# A nanobody against a bacterial thioredoxin family protein

The target was a thioredoxin family protein from Pseudomonadota, possibly a single domain of a longer chain.

Target sequence: MKCTLYGRLCNKCEMLEDHLSQAATALDIDYELERITETIDILTAGIMHTPALLIDDEIVVEGKVASFSELKKLLMSSQHR

Starting nanobody (VHH): QVQLQESGGGLVQAGGSLRLSCKASGIIVSIAVMTWYRQAPGKERELVALINQAAYPFTVDSVKGRFTISRDNVQNTVYLEMNNLKPEDTAVYYCNAKYRGKTEQYWGQGTQVTVSS

In silico complex, binder last:
């Protein structure tokens, strides 16, 4: 499972990453995380609001810190795709 | 099949203007990130301008105030209006298209812009 997190290093981005890690651990899911912080890369990806999380190249979170519960649901949905 | 066709390049004197067009088929410009790149001889390809799915334009500092990106959703075409051209703007200009969040992107063949002093 490939995850990409767009956004500069900030509290919201770190919280989202932490929630993702906790949710993946709770579901016993292995994933790879790439952090993208450069403005040009964020723009060319079509990201309008950070933080943004992609799971397997699909935008699942944009412009908010998704909760642990929300991320568990999103991870489970991606496994069934 | 996705196709991007650039046109509008040519030879122009410094201080002149050109308008590049990128006509797209197989991809919808109004919901894509449309980007203009350029590549001068012996240099790496560089981003010049983009317009995203929300019609939000962006231009790099080196062309800010001189270049304007726009699109026509009915004609499925993106434009780069280039004013006050300088010899350093000489390059092949490429249109690029990509749907948001996707890794796959598409390139045109490029159009030569040559600015003489």
């Amino acid at each position: 499972m490939k995850c990409t997190l767009y956004g500069r290093l900030c509290n919201k981005c770190e919280m989202l990453e932490d929630h993702l890690s906790q949710a993946a651990t709770a579901l016993d899911i292995d994933y790879e995380l790439e952090r993208i912080t450069e403005t040009i890369d964020i723009l060319t990806a079509g990201i309008m609001h950070t933080p943004a999380l992609l799971i397997d190249d699909e935008i699942v979170v944009e412009g908010k810190v998704a909760s642990f519960s929300e991320l568990k649901k999103l991870l489970m949905s991606s496994q069934h795709r | 099949q996705v196709q991007l066709q650039e046109s509008g390049g040519g030879l122009v004197q410094a201080g002149g203007s050109l308008r590049l067009s990128c006509k797209a088929s197989g991809i919808i410009v109004s919901i894509a990130v449309m980007t203009w790149y350029r590549q001068a001889p012996g240099k790496e390809r560089e981003l010049v301008a983009l317009i995203n799915q929300a019609a939000y334009p962006f231009t790099v500092d080196s062309v800010k105030g001189r270049f304007t990106i726009s699109r026509d959703n009915v004609q499925n075409t993106v434009y780069l209006e280039m004013n006050n051209l300088k010899p350093e703007d000489t390059a092949v200009y490429y249109c690029n298209a990509k749907y948001r969040g996707k890794t796959e992107q598409y390139w045109g063949q490029g159009t030569q812009v040559t600015v003489s002093s």

The site combined helical residues I40, L43, T44 and A45, loop residues G46, M48 and D57, and strand residues including K2, T4, E34, E58, I59 and E62. It thus offered both nonpolar surface and charged groups. Both chains are numbered sequentially, without an antibody numbering scheme.

At the start, binder V33, L47, L50 and F58 lay against the target helix. In CDR2, Q53 hydrogen-bonded to the backbone of target G46, and A54 touched target M48. In CDR3, R100 and K102 paired with target E62 and E58, respectively, while G101 made a backbone hydrogen bond with target A45.

All structures and binding outcomes described here were computed, and none was measured. Each candidate was made from, and compared with, the best design so far, called the parent.

## Candidate 1

With N52->T, Q53->H and Q105->P, predicted binding was essentially unchanged. In CDR2, T52, H53 and the unaltered Y56 settled against target M48, and Y56 also reached target L43, but the hydrogen bond from position 53 to target G46 disappeared. Added packing may have offset that loss. Position 105 made no lasting contact, and the starting design remained the parent.

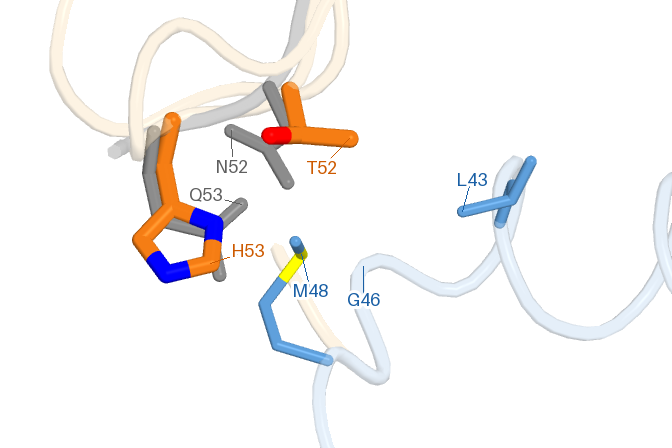
Q53->H and N52->T near target L43, G46 and M48, with old side chains gray, new ones orange and target residues blue. Each close-up shows one of several predicted models, with close polar atoms joined by dashes; the text counts only contacts that most of the models share.

## Candidate 2

V33->P with R100->Y came out far behind in the prediction. No reliable binding pose emerged. In the parent, V33 of CDR1 rested on target T44, while R100 hydrogen-bonded to the target G46 backbone, lay against I59 and paired with E62. Tyrosine cannot supply that charge, and proline constrains the backbone, so either change could have been responsible.

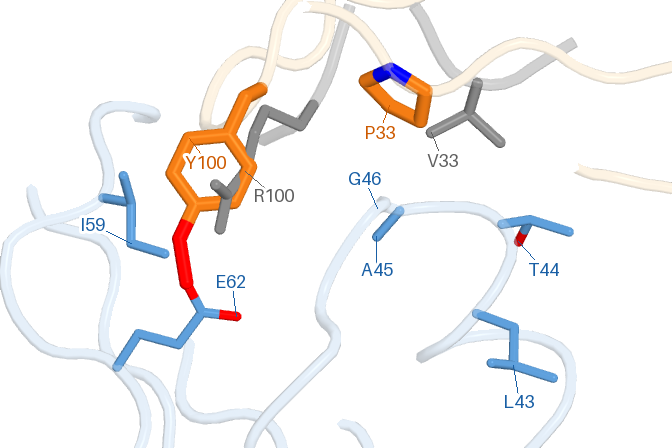
R100->Y and V33->P with target L43, T44, A45, G46, I59 and E62.

## Candidate 3

The CDR2 changes A54->D and F58->Y were favored by the calculation, and this candidate became the parent. Y58 covered target I40 and L43 as phenylalanine had, whereas D54 left target M48. Binder Q53 and A55 took up the packing on that methionine, and N52 replaced Q53 as partner to the target G46 backbone. The gain might have come from this rearrangement or from the added hydroxyl.

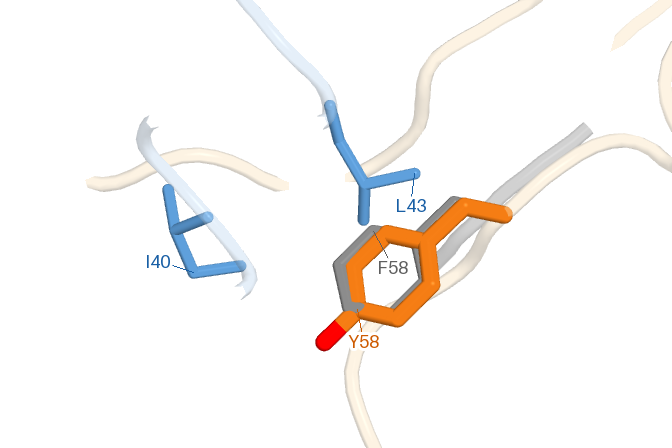
F58->Y beside target I40 and L43.

## Candidate 4

Predicted binding was greatly reduced by V33->P and L50->F. P33 spread from target T44 onto A45 and G46, and F50 kept leucine's contacts with target L43 and T44. Around them the interface shifted: binder N52 moved its hydrogen bond from target G46 to L43, A55 left target M48, and Y58 left target L43. Despite new CDR3 contacts with target Y6 and D57, the two rings probably disturbed the fit against the helix.

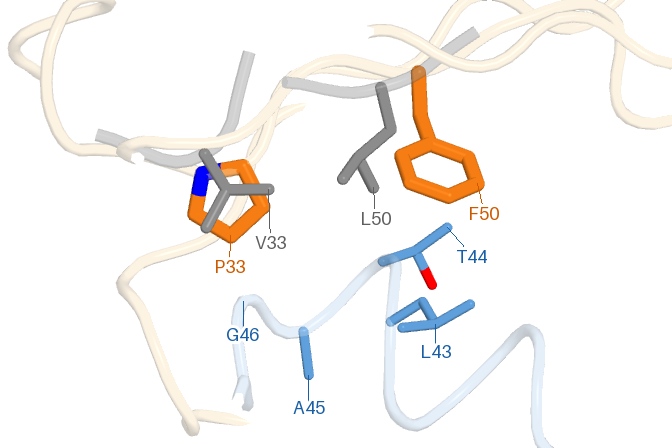
V33->P and L50->F against target L43, T44, A45 and G46.

## Candidate 5

The candidate carrying L50->K, A55->L, Y58->F and G101->M was predicted to bind far worse. It could not be placed on the target with confidence. Lysine brought a charge to a position that had packed on target L43 and T44, and methionine added bulk where G101 met the target A45 backbone. Both were plausible liabilities, though inseparable from the changes facing target M48 and I40.

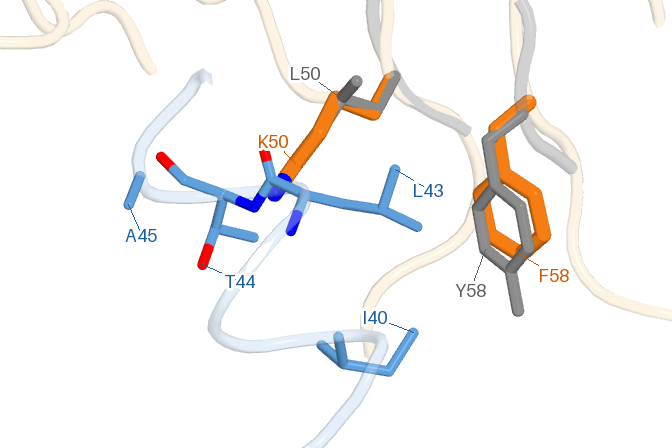
L50->K and Y58->F, laid onto the parent's pose, with target I40, L43, T44 and A45.

## Candidate 6

V33->I, R100->L, G101->Y and T103->M were together strongly disfavored by the calculation. The pose was again uncertain. Leucine could not reproduce the salt bridge from R100 to target E62, and tyrosine may have obstructed the close approach of G101 to target A45. The residue facing target T44 also grew larger, while T103 had only grazed target D57.

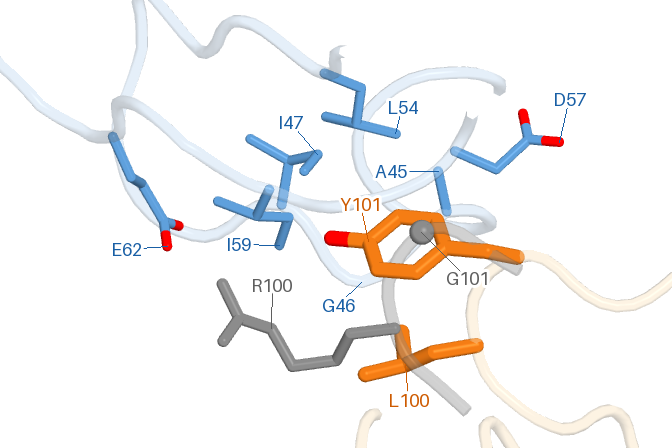
R100->L and G101->Y with target A45, G46, I47, L54, D57, I59 and E62.

## Candidate 7

Predicted binding was improved by I31->T, N52->S, K98->R and T103->R, and all four were carried forward. In CDR3, R103 formed salt bridges with target E34 and D57, despite the like charge of target K2 nearby. R98 lay against target T44 and A45, which lysine had only brushed. The long arginine side chains plausibly supplied useful reach, although neither was tested alone.

In CDR2, S52 and Y56 replaced Q53 and A55 on target M48, Y56 also met target L43, and the hydrogen bond to target G46 passed back to Q53. T31 stayed clear of the interface.

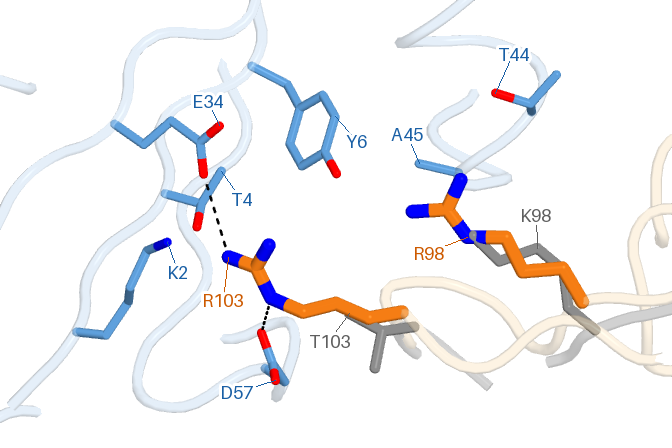
T103->R and K98->R with target K2, T4, Y6, E34, T44, A45 and D57.

## Candidate 8

The changes I28->S, A32->V and E104->R were predicted to be neutral. None of these positions, two in CDR1 and one in CDR3, touched the target steadily before or after, which probably explains why even a charge reversal mattered little. The parent was retained.

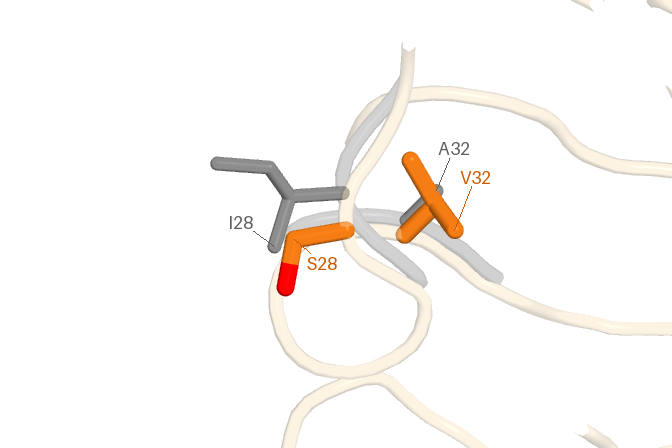
I28->S and A32->V, with no target residue close enough to be drawn.

## Candidate 9

Pairing Y58->I with R100->Y put the design far behind in the prediction. No dependable pose was found. The changes removed both the aromatic ring over target I40 and L43 and the charge facing target E62, so anchors on separate parts of the site may have weakened at once.

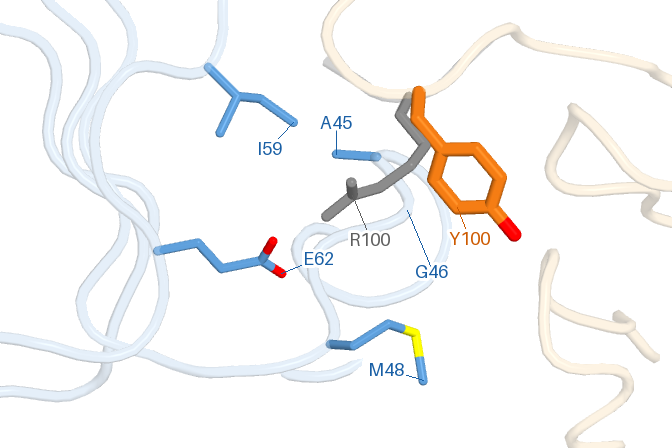
R100->Y, laid onto the parent's pose, with target A45, G46, M48, I59 and E62.

## Candidate 10

I28->S and A32->V left predicted binding about where it was. Both residues again stayed out of steady contact. The similar result for candidate 8 suggested that E104->R had contributed little there.

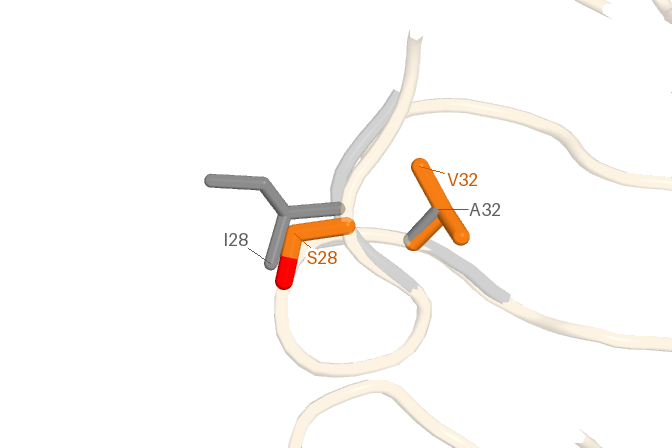
The CDR1 changes I28->S and A32->V, with no target residue within drawing range.

## Candidate 11

With A32->V, Q53->H and P57->L, the design came out ahead in the prediction and became the parent. H53 gave up the hydrogen bond to target G46 and only skimmed G46 and M48, while binder D54 replaced Y56 on that methionine. Neither V32 nor L57 of the binder made steady contact. These contacts did not explain the gain, though removing a proline may have let CDR2 settle differently.

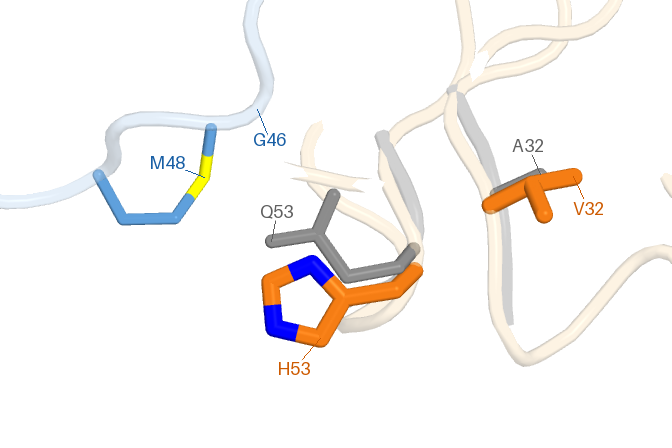
Q53->H and A32->V with target G46 and M48.

## Candidate 12

The combination S52->H, D54->F, R98->G and K102->A was predicted to be highly deleterious. H52 gained a hydrogen bond to the target L43 backbone and broader packing, and F54 stayed on target M48. However, G98 lost target T44 and A45, and A102 lost the salt bridge to target E58 and the hydrogen bond to the D57 backbone. Binder V33 also left target T44, and R103 lost a hydrogen bond to target T4. Extra CDR2 contact apparently could not compensate for a stripped CDR3.

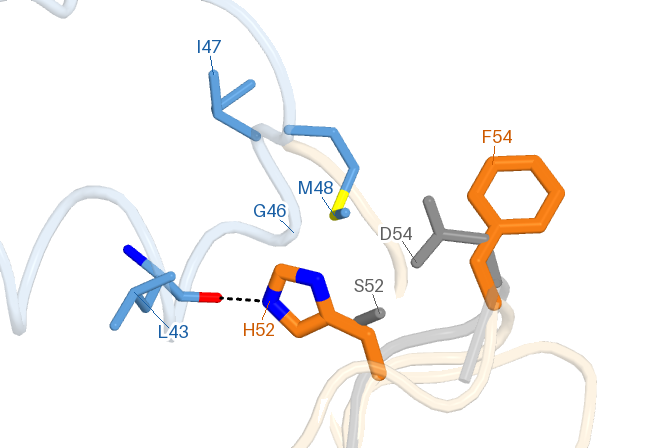
S52->H and D54->F beside target L43, G46, I47 and M48.

## Candidate 13

Predicted binding fell sharply with V33->Q, S52->L, Y58->V and G101->M. The calculation yielded no credible pose. Larger side chains replaced compact ones facing target T44, M48 and A45, while the ring over target I40 and L43 was removed. Crowding and lost packing could both have contributed.

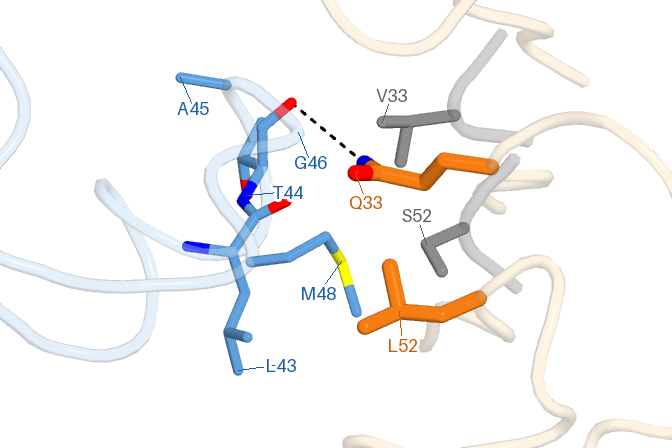
V33->Q and S52->L with target L43, T44, A45, G46 and M48.

## Candidate 14

The calculation heavily disfavored S52->G, Y56->Q and R98->N. G52 scarcely reached target M48, and Q56 moved from target L43 to M48. N98 exchanged packing on target T44 and A45 for a hydrogen bond to the T44 backbone. As in candidate 12, binder V33 lost target T44 and R103 lost target T4, suggesting that R98 helped to seat residues around it.

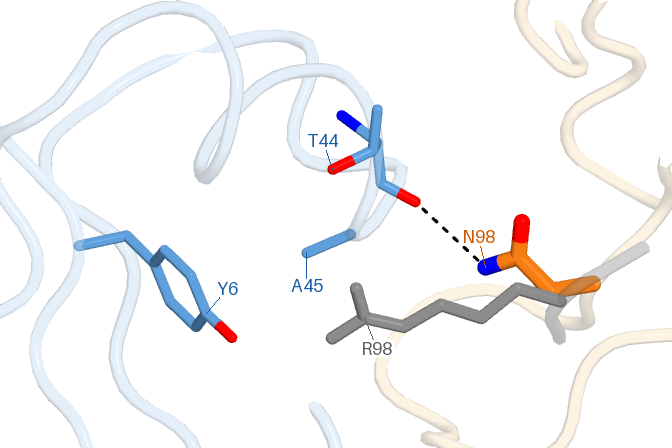
R98->N near target Y6, T44 and A45.

## Candidate 15

S52->N, H53->Q, Y58->F and R103->S reduced predicted binding. Q53 regained the hydrogen bond to target G46, and F58 still covered target I40 and L43, but N52 hardly met target M48. Serine at 103 gave up the salt bridges to target E34 and D57 and the hydrogen bond to T4. This was the most conspicuous loss and a likely part of the cost.

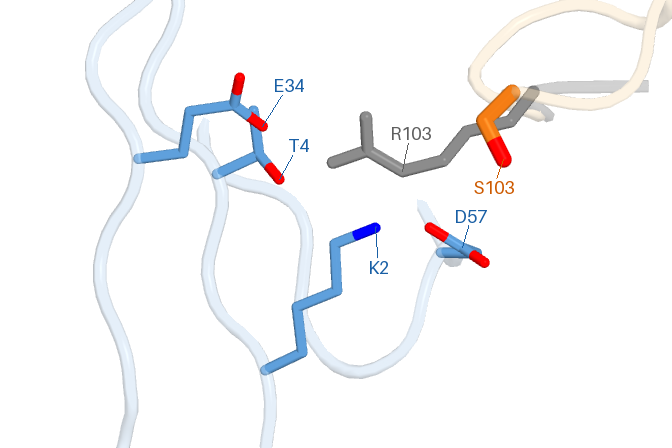
R103->S with target K2, T4, E34 and D57.

## Candidate 16

A design bearing L50->F and D54->E was predicted to bind worse. F50 remained on target L43 and T44, and E54 remained on target M48, joined there by binder H53. Binder Y58 lost target L43, just as in candidate 4, which hinted that phenylalanine at 50 crowded its neighbor off the helix.

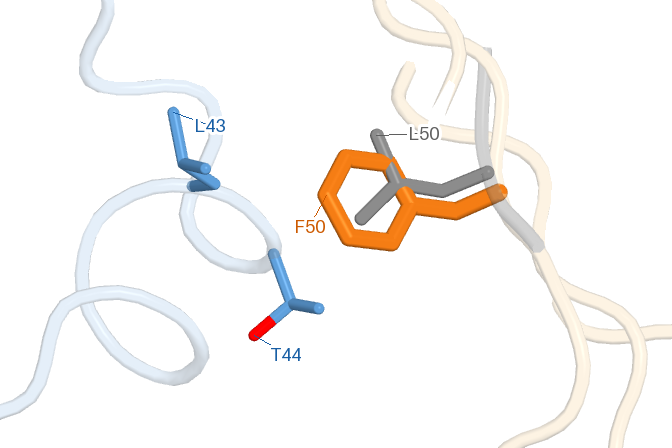
L50->F against target L43 and T44.

## Candidate 17

Y58->F with R98->K came out behind in the prediction. F58 preserved the packing on target I40 and L43, but K98 only grazed target T44, and binder R103 again lost its hydrogen bond to target T4. Positive charge alone seemed not to replace arginine's broad, flat end group, although the missing tyrosine hydroxyl may also have mattered.

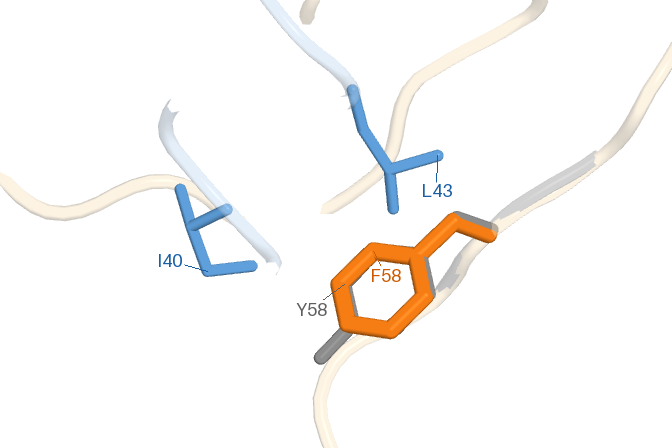
Y58->F with target I40 and L43.

## Candidate 18

V33->T and R100->F were predicted to be severely deleterious. No convincing pose remained. Threonine kept valine's shape but added polarity against target T44. Phenylalanine might have packed on target I59, but its side chain could neither pair with target E62 nor hydrogen-bond to G46.

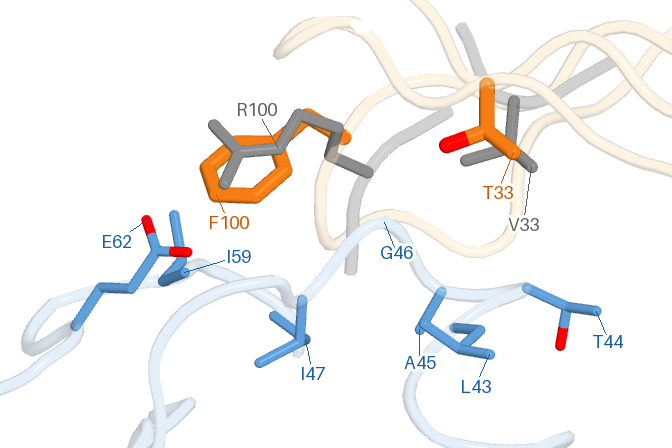
R100->F and V33->T with target L43, T44, A45, G46, I47, I59 and E62.

## Candidate 19

With V33->A, D54->L and R100->M, predicted binding was much reduced. The binder's placement was unresolved. Alanine offered less surface to target T44, leucine altered the contact with target M48, and methionine kept much of arginine's length without its charge. Every replacement of R100 had lacked that charge and lost the pose, though always alongside other changes.

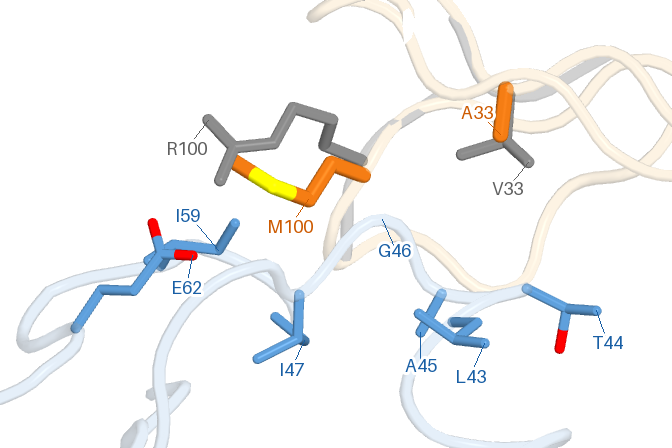
R100->M and V33->A, laid onto the parent's pose, with target L43, T44, A45, G46, I47, I59 and E62.

## The resulting design and its lessons

The best design overall was candidate 11, which had a confidently modelled interface and was predicted to bind far better than the start. It carried I31->T, A32->V, N52->S, Q53->H, A54->D, P57->L, F58->Y, K98->R and T103->R.

Final sequence: QVQLQESGGGLVQAGGSLRLSCKASGIIVSTVVMTWYRQAPGKERELVALISHDAYLYTVDSVKGRFTISRDNVQNTVYLEMNNLKPEDTAVYYCNARYRGKREQYWGQGTQVTVSS

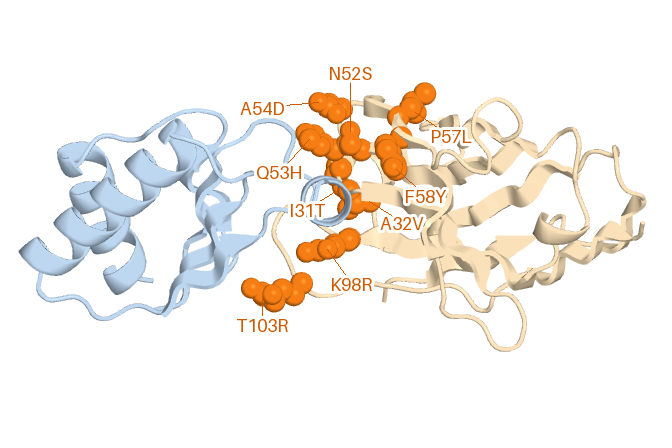
The whole final complex, with the target pale blue, the binder pale orange and side chains that differ from the start as orange spheres.

The predictions favored close packing on the target helix, flanked by a positively charged CDR3. These preferences were inferred from grouped changes. On the helix, they favored modest aliphatic side chains at binder V33 and L50, tyrosines at 56 and 58 over target L43 and I40, and arginine at 98 across target T44 and A45. Target M48 accepted several partners, ending with binder S52 and D54.

In CDR3, the calculations favored R100 facing target E62, I59 and G46, K102 facing target E58, and R103 reaching target E34, D57 and T4. They also favored glycine at 101, where the two backbones met.

Designs fared worse in the predictions when they removed these charges, shortened R98, enlarged G101, replaced V33 or Y58, or put a ring or charge at binder position 50. Extra contacts did not rescue designs that disturbed this arrangement.